The target is a blue (type 1) copper domain-containing protein from Thermoleophilia.

Target sequence: MAGTAVAALAVAGCGGGDDDDGGTNTSSSAPAGGAGARLSLRADPDGELRYDKKGLEAKAGSVTIVMANPAPLSHDVSIEGSGVDKHGEVVGQGGTSRVSADLKPGTYTFYCSVPGHREAGMQGTLTVK

Starting nanobody, numbered sequentially along the chain: QVQLVESGGGSVQAGGSLRLSCAASGTTSSIKLLGWFRQAPGKEREGVAALLLIINYAYYADSVKGRFTVSLDNAKNTVYLQMNSLKPEDTALYYCAARKNPKGRFLKAEGYDYWGQGTQVTVSA

Predicted starting complex, target first:
Amino acid sequence: MAGTAVAALAVAGCGGGDDDDGGTNTSSSAPAGGAGARLSLRADPDGELRYDKKGLEAKAGSVTIVMANPAPLSHDVSIEGSGVDKHGEVVGQGGTSRVSADLKPGTYTFYCSVPGHREAGMQGTLTVK
Amino acid sequence: QVQLVESGGGSVQAGGSLRLSCAASGTTSSIKLLGWFRQAPGKEREGVAALLLIINYAYYADSVKGRFTVSLDNAKNTVYLQMNSLKPEDTALYYCAARKNPKGRFLKAEGYDYWGQGTQVTVSA
Repeated sequence: MAGTAVAALAVAGCGGGDDDDGGTNTSSSAPAGGAGARLSLRADPDGELRYDKKGLEAKAGSVTIVMANPAPLSHDVSIEGSGVDKHGEVVGQGGTSRVSADLKPGTYTFYCSVPGHREAGMQGTLTVK
Repeated sequence: QVQLVESGGGSVQAGGSLRLSCAASGTTSSIKLLGWFRQAPGKEREGVAALLLIINYAYYADSVKGRFTVSLDNAKNTVYLQMNSLKPEDTALYYCAARKNPKGRFLKAEGYDYWGQGTQVTVSA
């Protein structure tokens, strides 16, 4: 079984990927040809590999997911499905990841693209009507 | 299927250190988490630390953060719990546990599939 020593997690785990570009909780709208859905999402503050929601809903059109990261791990939010493959920025603790896409009605997956995170359950279903 | 063997328990005075080991054997490729739990007399078993193997990342109970550290020797399939600045309230029977399902709460005992027999840690005032 391959693996790596985890000796620094207790001490350094709070600061992994500390990105100080000042982007806390700042909302931004996707440019769209009309009112777009803007959906809030939050990574687990204790660092478990999950979001605060397993499902999101939006009307067809421009959809933006805004994911706040209070966790001591780096995370993003990404959307895939039905020919869509969009990734938000990977952000450290205190950062916000945003992803936007023009979506037709259907079922999509939102997930964290950081290696291993989706496999551990950091994903959910985006239903577009 | 999976066998877990703890070692390294013992008696120390407050402020001392101990290092627990947990050797895993058997069909270990299915294991996604390795955890440390403890049970003091008259209390429920509680989560102390867990290591999510897929990303090599450790989670800690608030009562032990900064004092306990999990590490892994994957060549030996052995996880360690380094316990520093020990307090009398750390006195407990310590268990190693393994879990196949990587989802859910990592420090909750009901999620773990395999358990060791436990090793006693006693911390004197």

All structures and binding effects described here are computed predictions, not measurements.

## Mutant 1

Q: Do the binder changes L52→A and K103→G together tend to improve or spoil binding?

A: They tend to spoil predicted binding. In the parent, here the starting design, L52 of CDR2 rests against target L49, and K103 of CDR3 against target G121. The mutant has no reliable modelled placement. Trimming both side chains probably removes useful contact surface, but their effects cannot be separated.

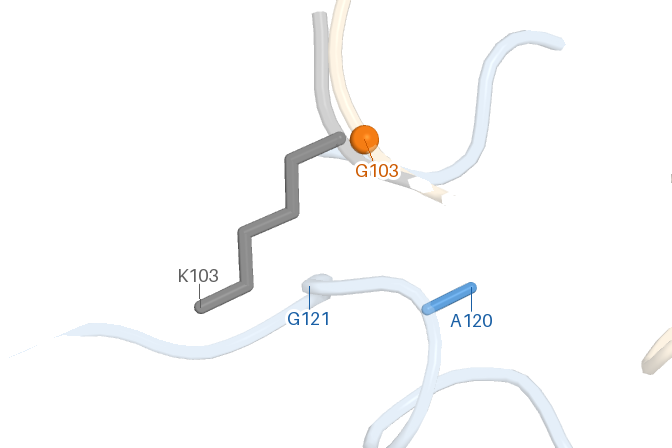
K103→G overlaid on the parent's pose near target A120 and G121, with the old side chain gray, the new one orange and target residues blue. Here and below, any dashes link polar atoms that lie close in one sampled model; the description keeps to bonds found in a majority of the models.

## Mutant 2

Q: True or false: compared with the parent, P102→I alters binding very little.

A: False; predicted binding deteriorates. P102 in CDR3 lies against target A120, and with isoleucine the binder's position becomes uncertain. Proline restricts the backbone, so it may hold a loop shape that isoleucine cannot.

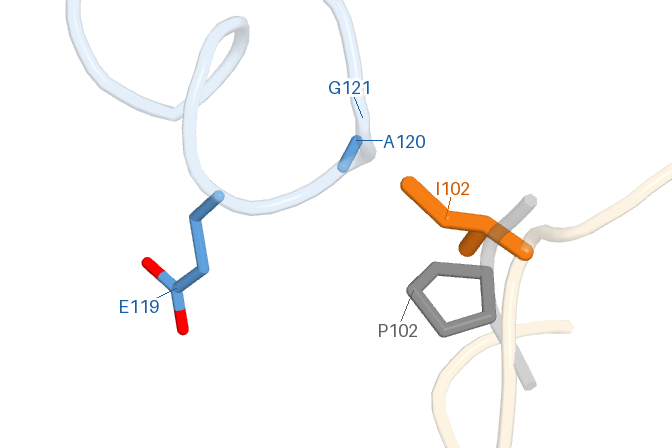
P102→I on the parent's pose, near target E119, A120 and G121.

## Mutant 3

Q: How does L51→F with Y57→D look for binding?

A: Poor; modelled binding weakens. Within CDR2, L51 has no consistent target contact, while Y57 leans on target L73. No dependable complex emerges for the mutant. A charged aspartate would seem a poor neighbour for leucine, though the larger residue at 51 could also disturb the loop.

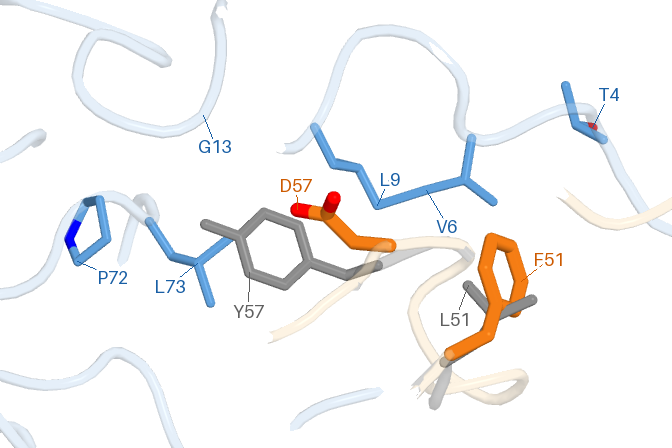
L51→F and Y57→D on the parent's pose, with target residues including P72 and L73.

## Mutant 4

Q: Is F106→L affinity-enhancing, affinity-reducing or affinity-neutral?

A: Affinity-reducing, by prediction. F106 in CDR3 sits against target E48 and hydrogen-bonds to it through the binder's backbone. Leucine has the same backbone groups, yet the mutant finds no clear placement. The broad aromatic ring may help seat this stretch of the loop.

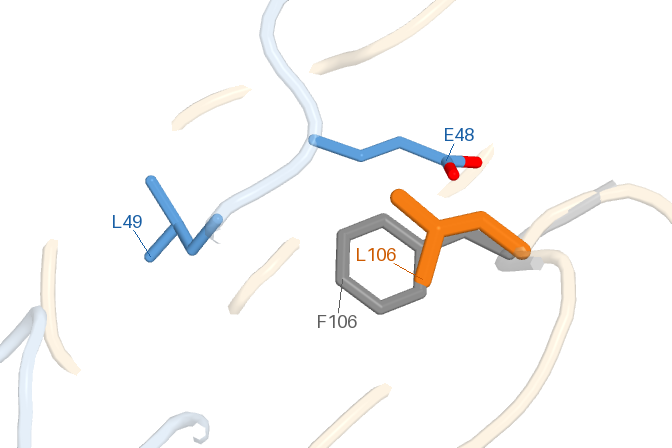
F106→L on the parent's pose, beside target E48 and L49.

## Mutant 5

Q: Does A109→L help or hurt?

A: It helps predicted binding. Neither residue at this CDR3 position touches the target consistently, but the binder shifts and its I54 gains contact with target A120. The effect may be indirect, through loop shape; the contacts do not settle it. A109→L is carried into the new parent.

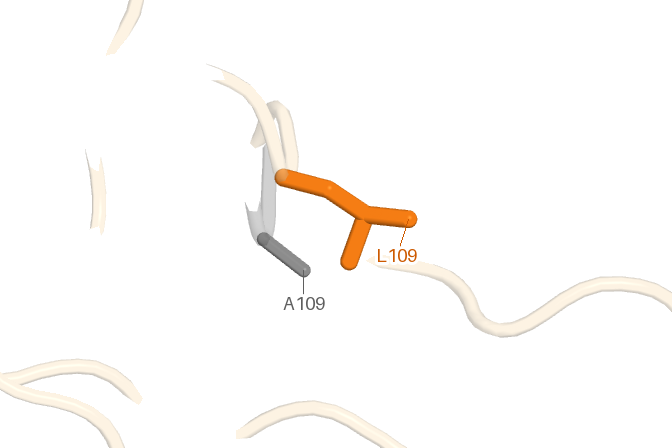
A109→L, with no target residue near enough to draw.

## Mutant 6

Q: Tell me if Y57→W with G104→F compromises binding.

A: Yes, predicted binding is severely compromised. In the parent, Y57 meets target L73 and G104 of CDR3 grazes target E48. The mutant cannot be placed with confidence. Both changes add bulk, and losing glycine also limits backbone freedom, so either could be responsible.

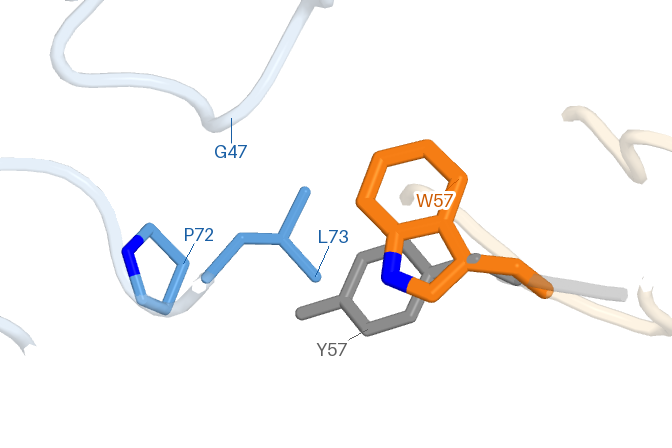
Y57→W on the parent's pose, near target G47, P72 and L73.

## Mutant 7

Q: Would L33→R with Y57→L tend to improve or spoil binding?

A: The pair tends to improve computed binding. In CDR1, L33 has no lasting target contact, whereas R33 brushes target A120. Binder residue 57 trades target L73 for L49. As the binder repositions, its Y59 gains a hydrogen bond to the backbone of target D46, its L52 and I55 stop packing against target L49, and its I54 against target A120. This comparison alone cannot credit either change. Both pass into the new parent.

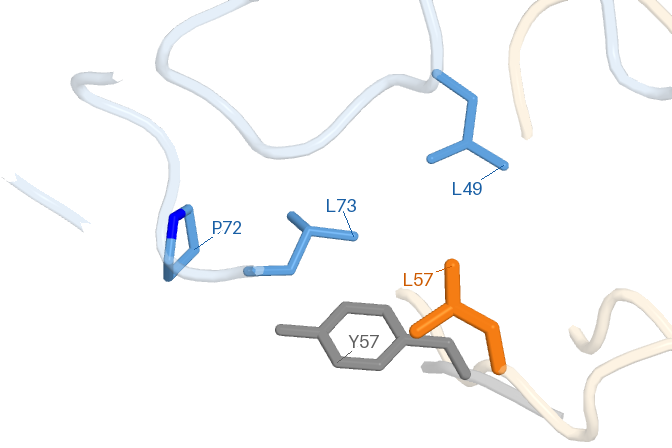
Y57→L beside target L49, P72 and L73.

## Mutant 8

Q: True or false: L57→Y makes very little difference to the parent's binding.

A: False; predicted binding improves greatly. Where leucine meets only target L49, tyrosine spans L49 and L73 and hydrogen-bonds to the backbone of target G47. The binder moves again, losing the bond from its Y59 to target D46 and the salt bridge from its R105 to target E48, apparently an affordable cost.

This mutant becomes the parent. It differs from mutant 5 only by L33→R, so the arginine accounts for the advance over that design, perhaps by favoring a pose in which Y57 reaches target G47.

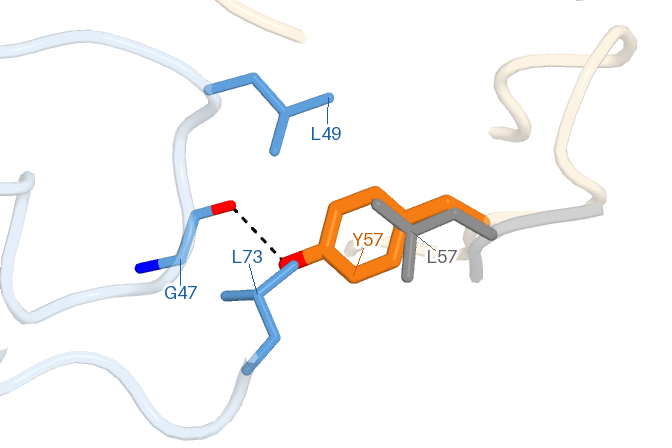
L57→Y beside target G47, L49 and L73.

## Mutant 9

Q: How does Y57→N with K103→R look for binding?

A: Very poor; predicted binding falls sharply. The parent's Y57 engages target G47, L49 and L73, and its K103 lies along target A120 and G121. The mutant has no convincing bound arrangement. Arginine keeps the charge while asparagine gives up the ring, making position 57 the likelier cause, though the pair does not isolate it.

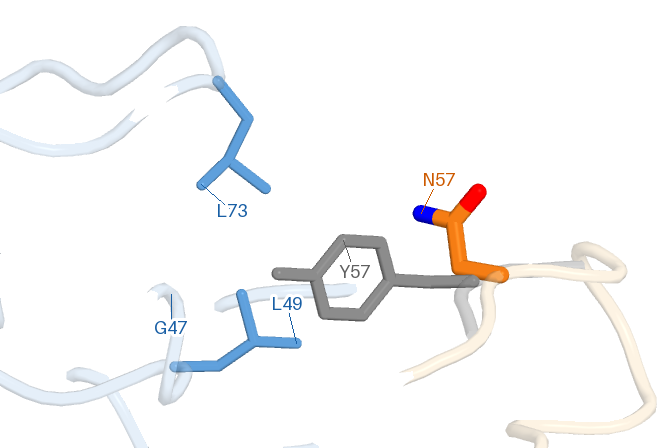
Y57→N on the parent's pose, near target G47, L49 and L73.

## Mutant 10

Q: Categorise G104→S: affinity-enhancing, affinity-reducing or affinity-neutral.

A: Strongly affinity-reducing, as modelled. Binder G104 only skims target E48 and A120, yet serine leaves the complex ill defined. Such light contacts hardly explain the loss. The loop may need glycine's backbone angles, or lack room for a side chain.

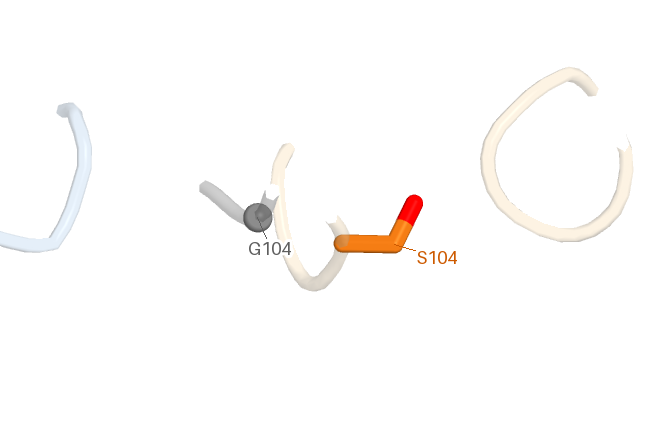
G104→S on the parent's pose, with no target residue close enough to show.

## Mutant 11

Q: Does Y57→F help or hurt?

A: It hurts predicted binding badly. Phenylalanine still nestles against target L49 and L73, but the hydrogen bond to the backbone of target G47 disappears. Binder Y59 regains its bond to target D46 without making up the loss. Since only a hydroxyl is removed, its bond to G47 appears central to this interface.

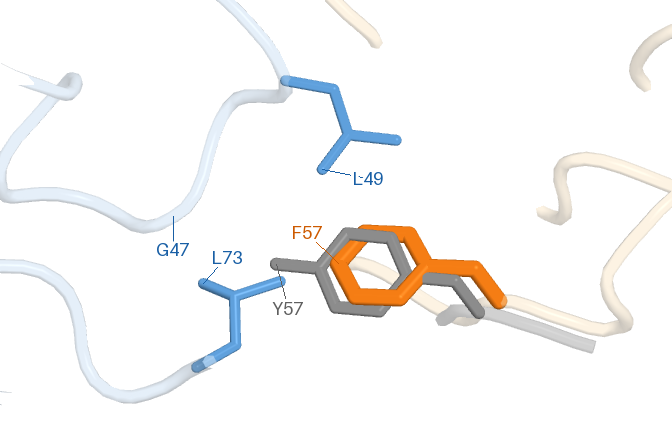
Y57→F beside target G47, L49 and L73.

## Mutant 12

Q: Tell me if K103→I compromises binding.

A: No, binding is expected to stay about the same. Isoleucine covers target A120 and G121 as lysine does, and binder Y59 adds a hydrogen bond to target E48. This suggests that position 103 contributes through its hydrocarbon surface more than its charge. With no clear gain, the parent keeps lysine.

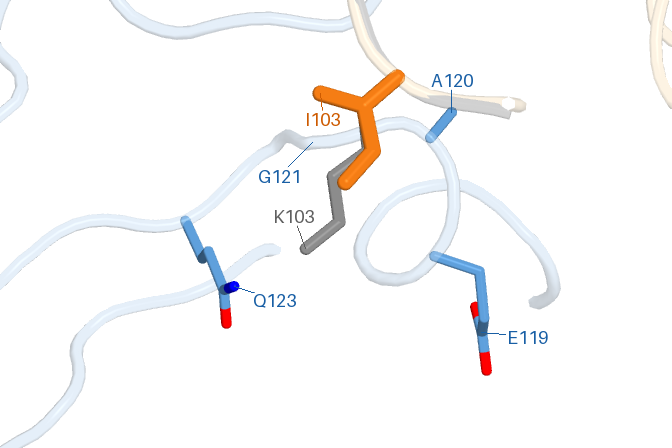
K103→I near target E119, A120, G121 and Q123.

## Mutant 13

Q: Could you say whether Y57→N with Y59→S tends to improve or spoil binding?

A: It is predicted to spoil it severely. The parent's Y57 bonds to target G47 and touches L49 and L73, while its CDR2 neighbour Y59 covers target G47 and E48. With both rings gone, no trustworthy placement remains. Short polar side chains probably cannot fill the same space, but the share due to Y59→S is unknown.

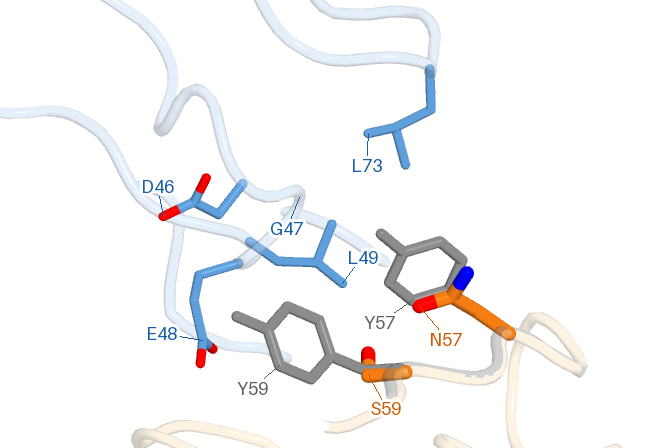
Y57→N and Y59→S on the parent's pose, near target D46 to L49 and L73.

## Mutant 14

Q: True or false: I55→Y leaves the parent's binding nearly as it is.

A: False; computed binding deteriorates greatly. I55 in CDR2 lightly touches target L49, P115, G116 and H117, whereas tyrosine presses against P115 and G116. The contacts do not explain the loss, although a large ring may fit awkwardly against this target loop.

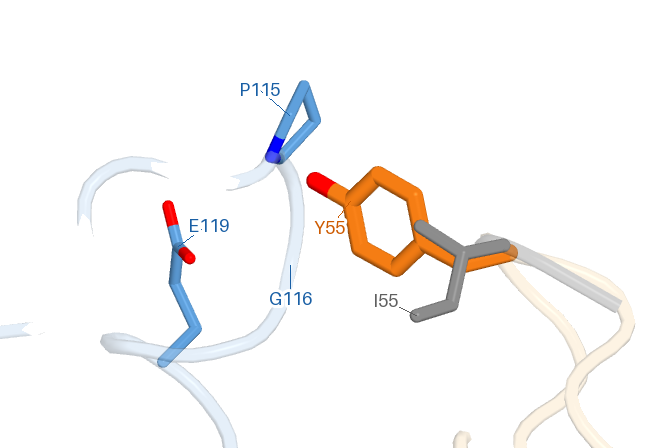
I55→Y near target P115, G116 and E119, with the parent overlaid on the mutant's pose.

## Mutant 15

Q: How does Y57→N alone look for binding?

A: Very poor; predicted binding drops steeply. Tyrosine's contacts with target G47, L49 and L73 give way to an uncertain placement. Asparagine can form hydrogen bonds, but probably lacks both the reach and the nonpolar surface needed here. This change could by itself explain mutants 9 and 13, which therefore say little about K103→R or Y59→S.

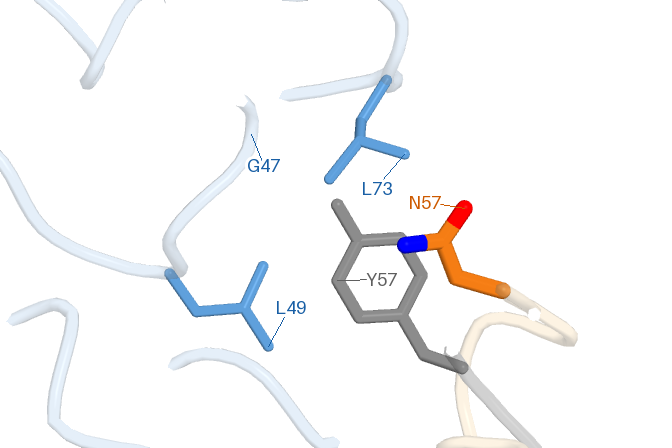
Y57→N near target G47, L49 and L73.

## What the predictions favor

The best design is mutant 8, which carries L33→R and A109→L. It has a confidently modelled interface and is predicted to bind far better than the start.

Its sequence: QVQLVESGGGSVQAGGSLRLSCAASGTTSSIKRLGWFRQAPGKEREGVAALLLIINYAYYADSVKGRFTVSLDNAKNTVYLQMNSLKPEDTALYYCAARKNPKGRFLKLEGYDYWGQGTQVTVSA

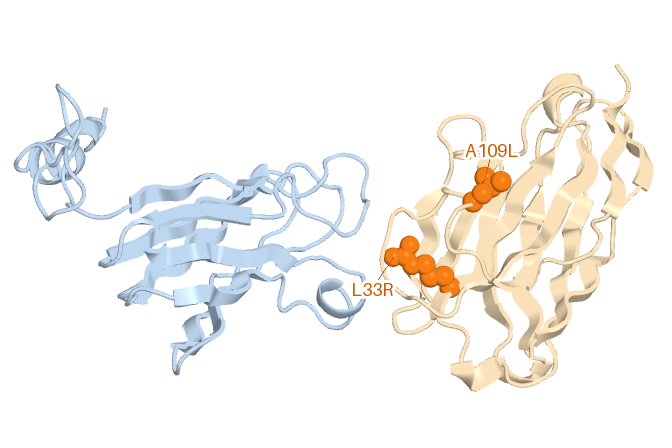
The whole complex, with the target pale blue, the binder pale orange and the changed side chains R33 and L109 as orange spheres.

The predictions favor a binder that grips the target's G47 to R50 loop with CDR2 and CDR3. The clearest preference is tyrosine at binder position 57, with its ring against target L49 and L73 and its hydroxyl apparently bonded to the G47 backbone. Binder F106 adds a backbone hydrogen bond to target E48 and contact with E48 and L49; its aromatic ring is preferred to leucine. Binder Y59 lies on target G47 and E48, and binder R105 on target E48 and R50 despite R50's like charge, but neither is tested alone. At binder position 103, lysine or isoleucine serves against target A120 and G121.

The models also favor R33 and L109 in the binder, although they touch the target little if at all. They disfavor replacing the binder's P102 with isoleucine, adding a side chain at G104, enlarging I55 to tyrosine, and taking either the ring or the hydroxyl from Y57.